# Minibinder design against a putative Bdellovibrio acetyltransferase

The target was a putative acetyltransferase from Bdellovibrio. Its site combined a strand and adjoining loop with a helix bearing proline, aromatic and basic side chains.

Target sequence: MKVENRLNDKFVLAIPGAGEGVLSYRRGRNNALDLYSTVVPEAARGQNLGDKLVRAALDFAKQEGVKVIPTCPYVAHWFSKHPEESGMLL

The starting binder, a helical design of 71 residues: NKSPKEIIKEGSEFFASYFNKEGIDKQAEIYTYHLVELHQDEMPGLSYKELKKLFAKEIEKLKKEFLKKNQ

Structure prediction before any mutation:
Amino acid sequence: MKVENRLNDKFVLAIPGAGEGVLSYRRGRNNALDLYSTVVPEAARGQNLGDKLVRAALDFAKQEGVKVIPTCPYVAHWFSKHPEESGMLL
Amino acid sequence: NKSPKEIIKEGSEFFASYFNKEGIDKQAEIYTYHLVELHQDEMPGLSYKELKKLFAKEIEKLKKEFLKKNQ
Repeated sequence: MKVENRLNDKFVLAIPGAGEGVLSYRRGRNNALDLYSTVVPEAARGQNLGDKLVRAALDFAKQEGVKVIPTCPYVAHWFSKHPEESGMLL
Repeated sequence: NKSPKEIIKEGSEFFASYFNKEGIDKQAEIYTYHLVELHQDEMPGLSYKELKKLFAKEIEKLKKEFLKKNQ
């Protein structure tokens, strides 16, 4: 399954029969990706979709040469668990 | 190395710091499953269902404390 980037709106991961995981974003200071909301439908919980969504956002940020802002508590906590990616934080 | 008890307490407290009165019921639901997914690899002896129960209990406690303090 692939994460879709709906440009300047959200990263979406569709799960057949279970709905969509969504990581919503907007542009912030220095054109950073402000990752402000992470929601996974109940039927898809426990499949680590949040991790896939964050990693897709980081890949996109790296491709554009920009940083991220961890406004969502899920994303903020994700970075505490993945210090190797801390260089991506604004 | 943090114990499972410490992980559950500290992770839940971090997420609870984002509570607001208007959204707290939805926040508690979402934060519970986010905490399980973020921490399940650190507690491999506990199933997803067991971890969900433990994090939900802690999040519910913190929700009640928030509501009491902000009445």

All structures and outcomes here came from computational prediction, and none was measured. Each trial modified the parent sequence, meaning the best design up to that point.

## The polar rim and aromatic patch

In trial 1, E42Q performed about level with the parent sequence in silico and was not kept. Binder E42 had rested against target K81 and formed a salt bridge with it, whereas glutamine offered a hydrogen bond. The charge therefore seemed dispensable.

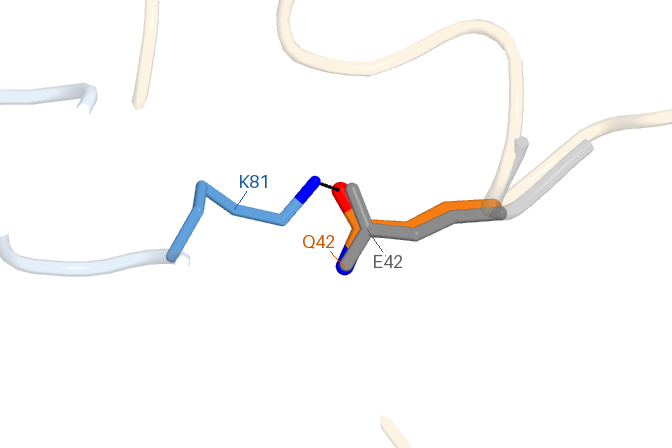
E42Q beside target K81, with the old side chain gray, the new one orange and target residues blue. Throughout, dashed lines are the polar contacts of just the one model drawn; only those that persist from model to model count as bonds in the text.

Trial 2, E37D, underperformed by a wide margin. Binder E37 had lain against target G46 and hydrogen-bonded to its backbone, but the shorter aspartate turned to target Y74. New contacts appeared elsewhere, yet salt bridges to target R45 and K81 and a bond to the V40 backbone were lost, suggesting a shifted interface.

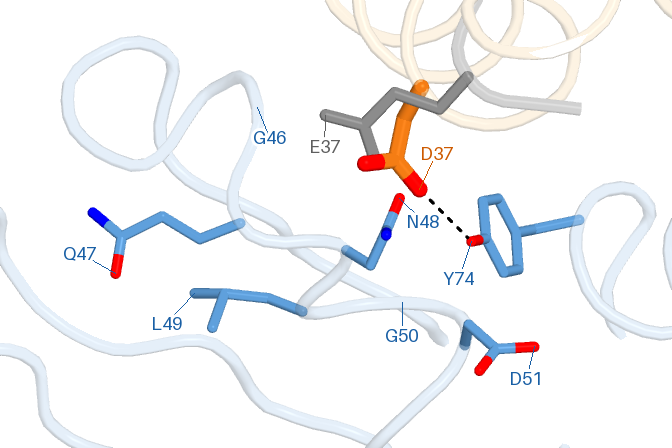
E37D with target residues G46 to D51 and Y74.

F14N+F15T+E29Y+Y48Q, trial 3, underperformed severely, and no reliable binding arrangement emerged. The two phenylalanines had covered the target helix around P73 and H77, while binder E29 had paired with target R45 and binder Y48 had touched target G46. Losing aromatic surface plausibly hurt, but the four effects could not be separated.

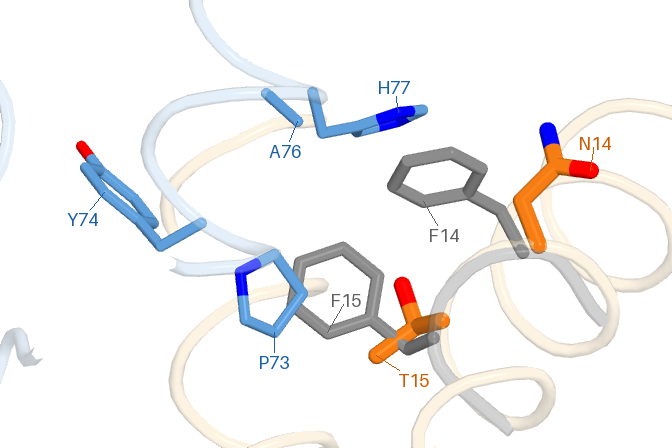
F14N+F15T laid onto the earlier design's pose, near target P73, Y74, A76 and H77.

## The binder's second helix

Trial 4 introduced E29K, which heavily underperformed the parent sequence. The glutamate had formed a salt bridge with target R45, and the variant could not be placed with confidence. Lysine probably replaced that attraction with repulsion between positive charges.

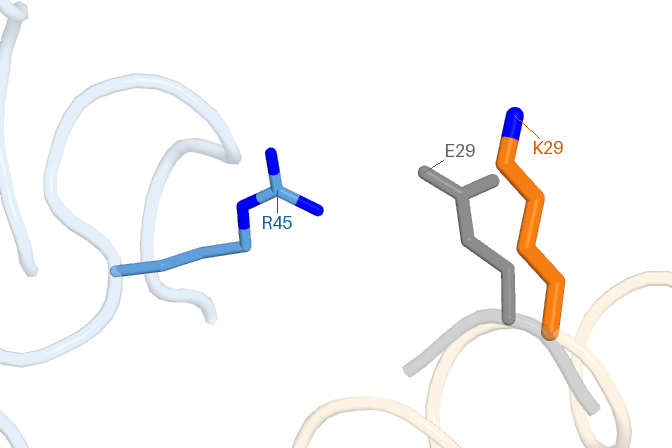
E29K beside target R45.

With Y33E, trial 5 also fell far short in silico. Binder Y33 had lain against target V40 and R45 and hydrogen-bonded to the V40 backbone. Glutamate lacks both the ring and the hydroxyl donor, which may explain why no dependable complex was predicted.

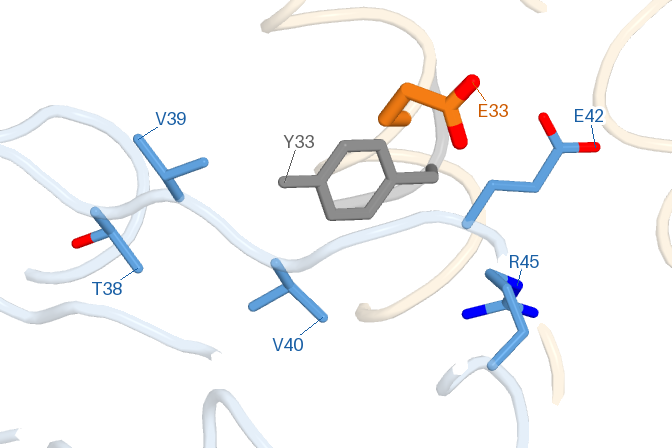
Y33E among target T38, V39, V40, E42 and R45.

L38V underperformed sharply in trial 6. Binder L38 had nestled against target Y74, H77 and W78, with its backbone bonded to target K81. The variant's placement was uncertain. Valine is shorter and less suited to a helix, so it may have filled this aromatic site poorly.

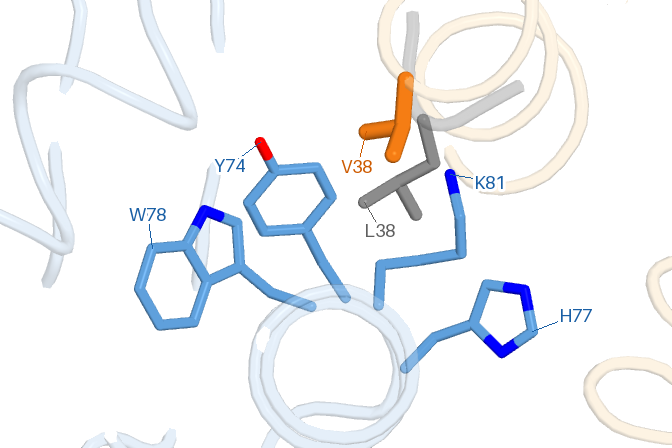
L38V laid onto the earlier design's pose, with target Y74, H77, W78 and K81.

Trial 7, Y33D, underperformed the parent sequence. Aspartate held no lasting target contact, giving up the tyrosine's hold on target V40 and R45. Binder E29 also lost its salt bridge, and binder E37 moved from target G46 to the backbone of L49 and G50.

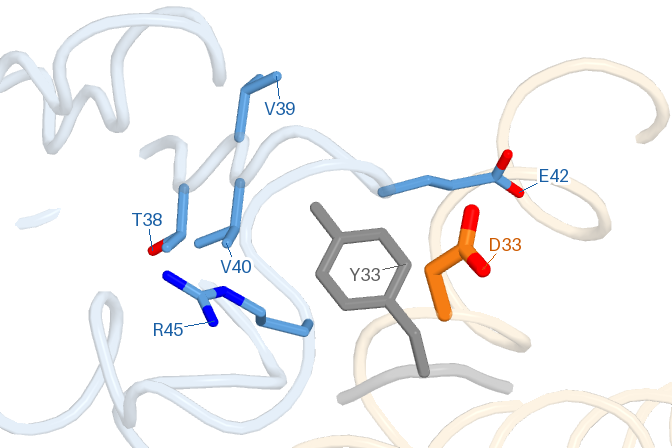
Y33D near target V40, E42 and R45.

In trial 8, H39Y underperformed greatly. Binder H39 had both touched and hydrogen-bonded to target H77, whereas the variant gave no trustworthy arrangement. The larger ring may have been awkward to accommodate there.

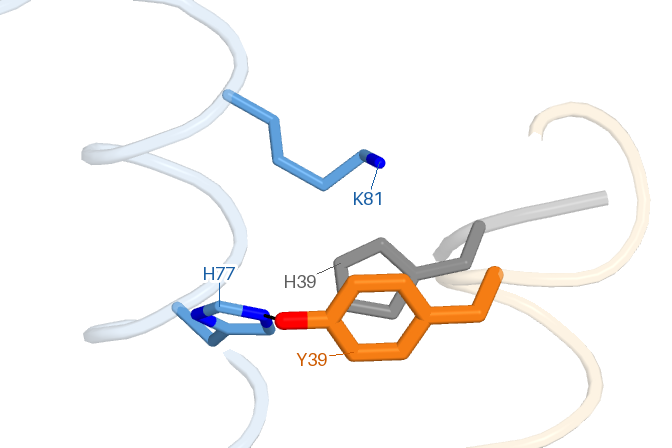
H39Y facing target H77 and K81.

Y31G, trial 9, brought another large drop in silico. Binder Y31 had leaned on target P73, and without it the predicted docking became uncertain. Glycine removed that surface and probably loosened the helix as well.

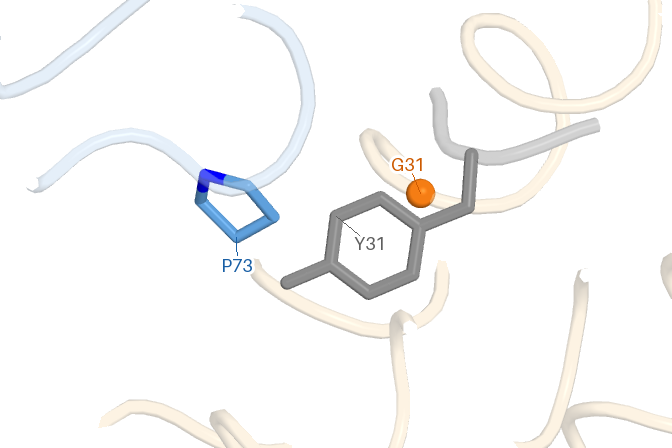
Y31G beside target P73.

Trial 10 tested Y33W, which underperformed. Tryptophan preserved the packing against target V40 and R45 but lost the backbone hydrogen bond. Binder E37 also left target G46 for L49, and binder D41 lost its salt bridge to target K81. An aromatic ring alone apparently could not replace tyrosine.

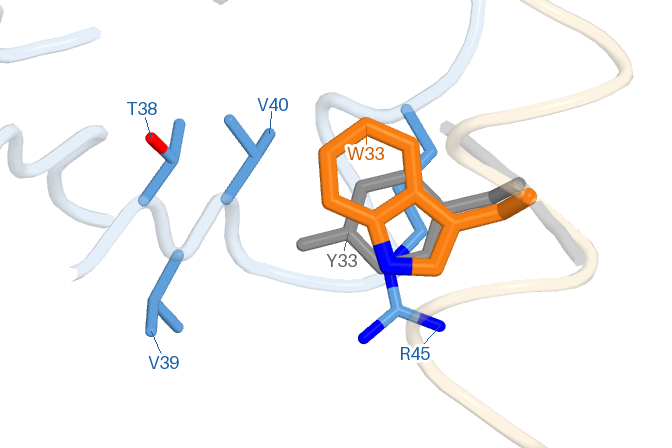
Y33W with target T38, V39, V40 and R45.

## Around the target helix and neighbouring strand

In trial 11, F15Y+Y18F+H39N+Q40M outperformed the parent sequence in silico and replaced it. Binder Y15 stayed against target P73 and H77 and added a hydrogen bond to the Y74 backbone, while binder F18 still touched P73. Binder N39 hydrogen-bonded to both target H77 and K81, although binder L38 and D41 lost their links to K81. Position 40 of the binder had no stable target contact before or after. The new hydrogen bonds may have helped, but no single substitution could be credited.

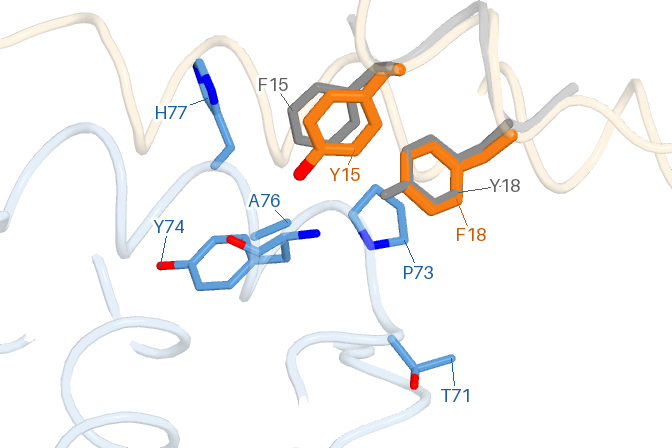
F15Y+Y18F around target T71, P73, Y74, A76 and H77.

Y33D, repeated on this new parent sequence in trial 12, underperformed by a large margin. This time aspartate formed a salt bridge with target R45, but binder E29 lost its own, and the tyrosine's contacts with target V40 were gone. The new charge pair seemed a poor exchange for them.

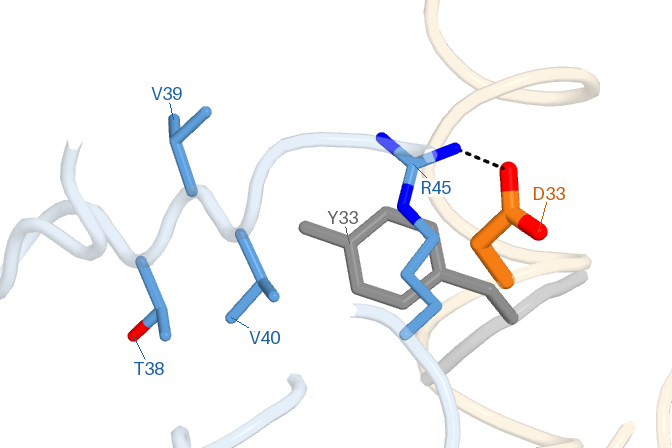
Y33D beside target T38, V39, V40 and R45.

Trial 13, the reversion F18Y, outperformed the parent sequence and was carried forward. Both rings sat against target P73, so the contacts did not explain the gain. The result suggested that trial 11 had succeeded despite Y18F.

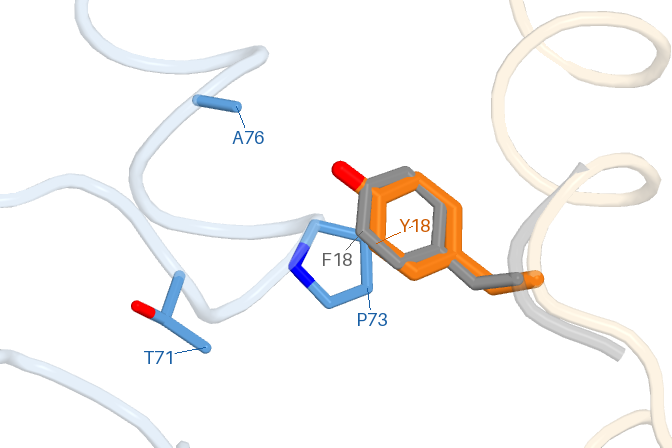
F18Y near target T71, P73 and A76.

N39Q underperformed severely in trial 14. Asparagine had bridged target H77 and K81, but with glutamine the binder found no convincing placement. Because both carry an amide, the extra methylene probably spoiled the geometry.

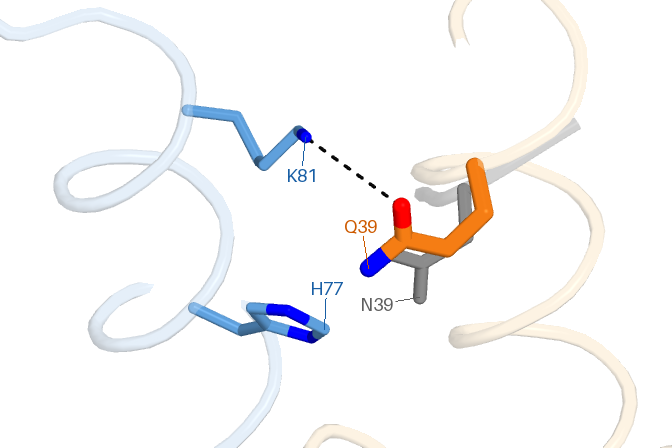
N39Q with target H77 and K81.

In trial 15, H34Q outperformed in silico and joined the parent sequence. Glutamine kept the hydrogen bond to the target T38 backbone and the contact with Y74, while giving up the packing against T38. Binder E37 gained a bond to the target Q47 backbone, so the flexible amide may have let the helix settle better against the loop.

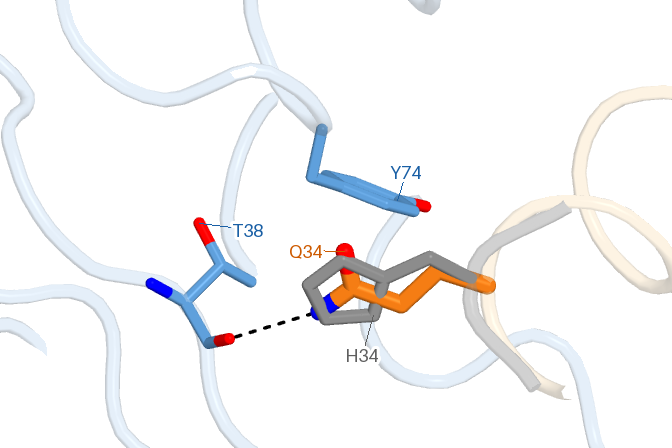
H34Q with target T38 and Y74.

## The face spanning the target loop and helix

Trial 16 combined Y33I+L35A+E37K+N39G and underperformed drastically, leaving no credible model of the complex. It removed side chains that had hydrogen-bonded to target V40, G46, Q47, H77 and K81, along with a leucine that only grazed H77. Any of these changes could have contributed.

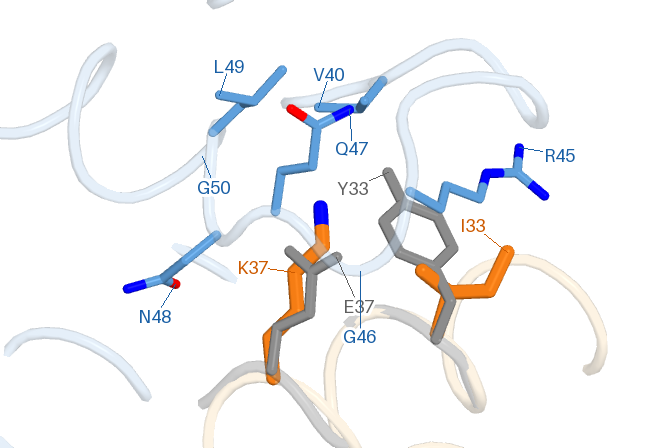
E37K+Y33I laid onto the earlier design's pose, near target V40 and R45 to G50.

L35H, trial 17, fell far below the parent sequence in silico. Both side chains merely brushed target H77, but nearby bonds rearranged: binder Y15 switched from the target Y74 backbone to H77, and binder N39 lost its bond to H77. Leucine may have mattered by positioning its neighbours.

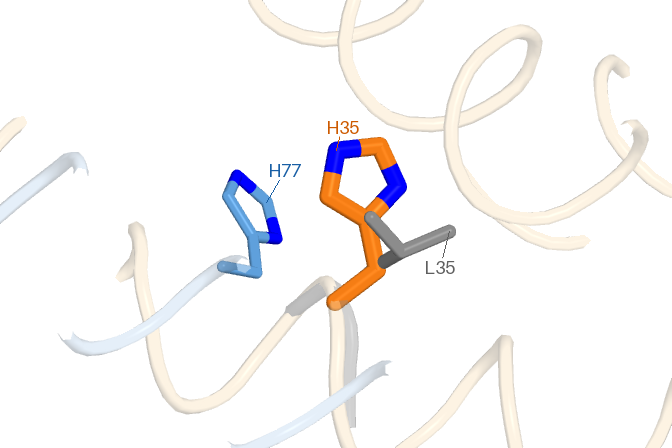
L35H beside target H77.

In trial 18, K5E+E37D+N39Y+A56K underperformed heavily. Binder D37 bonded to target Y74 and the N48 backbone instead of G46 and Q47. Binder Y39 lay against target H77 and K81 but hydrogen-bonded only to H77, and binder positions 5 and 56 made no lasting target contact. Contacts gained elsewhere evidently did not compensate, though no individual cause was isolated.

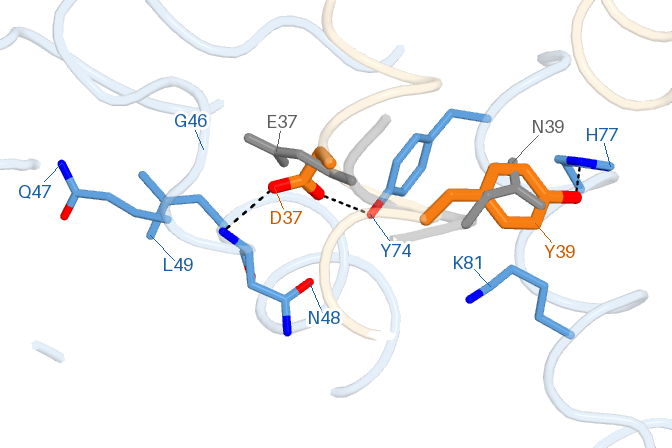
E37D+N39Y with target G46 to L49, Y74, H77 and K81.

G23N+I24V+E37D+K52E underperformed in trial 19. Of these binder positions, only 37 steadily touched the target. Aspartate kept the bond to the target G46 backbone but lost the packing there and the bond to Q47. That loss was a plausible cause, although the other substitutions could have affected the binder's fold.

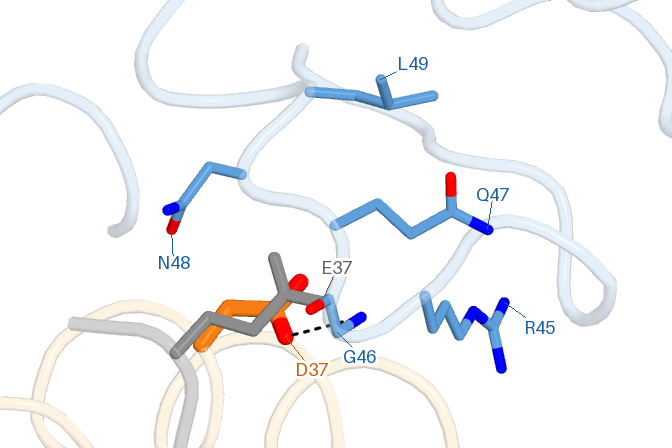
E37D alongside target R45 to L49.

## The whole interface

The best design came from trial 15 and carried F15Y+H34Q+H39N+Q40M relative to the start. It far outperformed the starting binder in silico, and its interface was predicted with confidence.

Final sequence: NKSPKEIIKEGSEFYASYFNKEGIDKQAEIYTYQLVELNMDEMPGLSYKELKKLFAKEIEKLKKEFLKKNQ

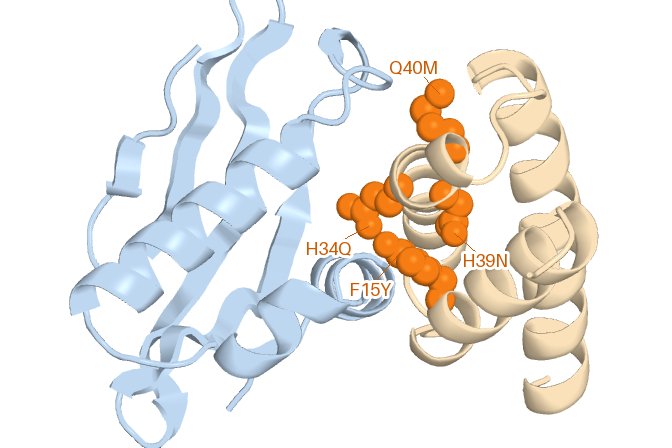
The final complex, with the target pale blue, the binder pale orange and side chains that differ from the start as orange spheres.

Against the target helix, the predictions favored an aromatic cluster of binder F14, Y15, Y18 and Y31 around target P73, with tyrosine preferred to phenylalanine at position 18. They also favored leucine at binder 38 against target Y74, H77 and W78, and a compact polar residue at binder 39, where asparagine reached target H77 and K81. Binder Y15, N39 and M40 arrived together, so their separate gains remained unknown.

Along the target strand and loop, the predictions favored side chains that hydrogen-bonded to backbone: binder Y33 to target V40, binder Q34 to target T38, and binder E37 to target G46 and Q47. Glutamate at binder 29 complemented target R45, whereas binder 42 tolerated a neutral amide.

The binder changes to avoid, by these predictions, were lysine at 29, glycine at 31, acids or tryptophan at 33, histidine at 35, shorter side chains at 37 or 38, and glutamine or tyrosine at 39. At positions 37 to 39, even a one-carbon difference in an otherwise similar side chain came at a large cost to predicted binding.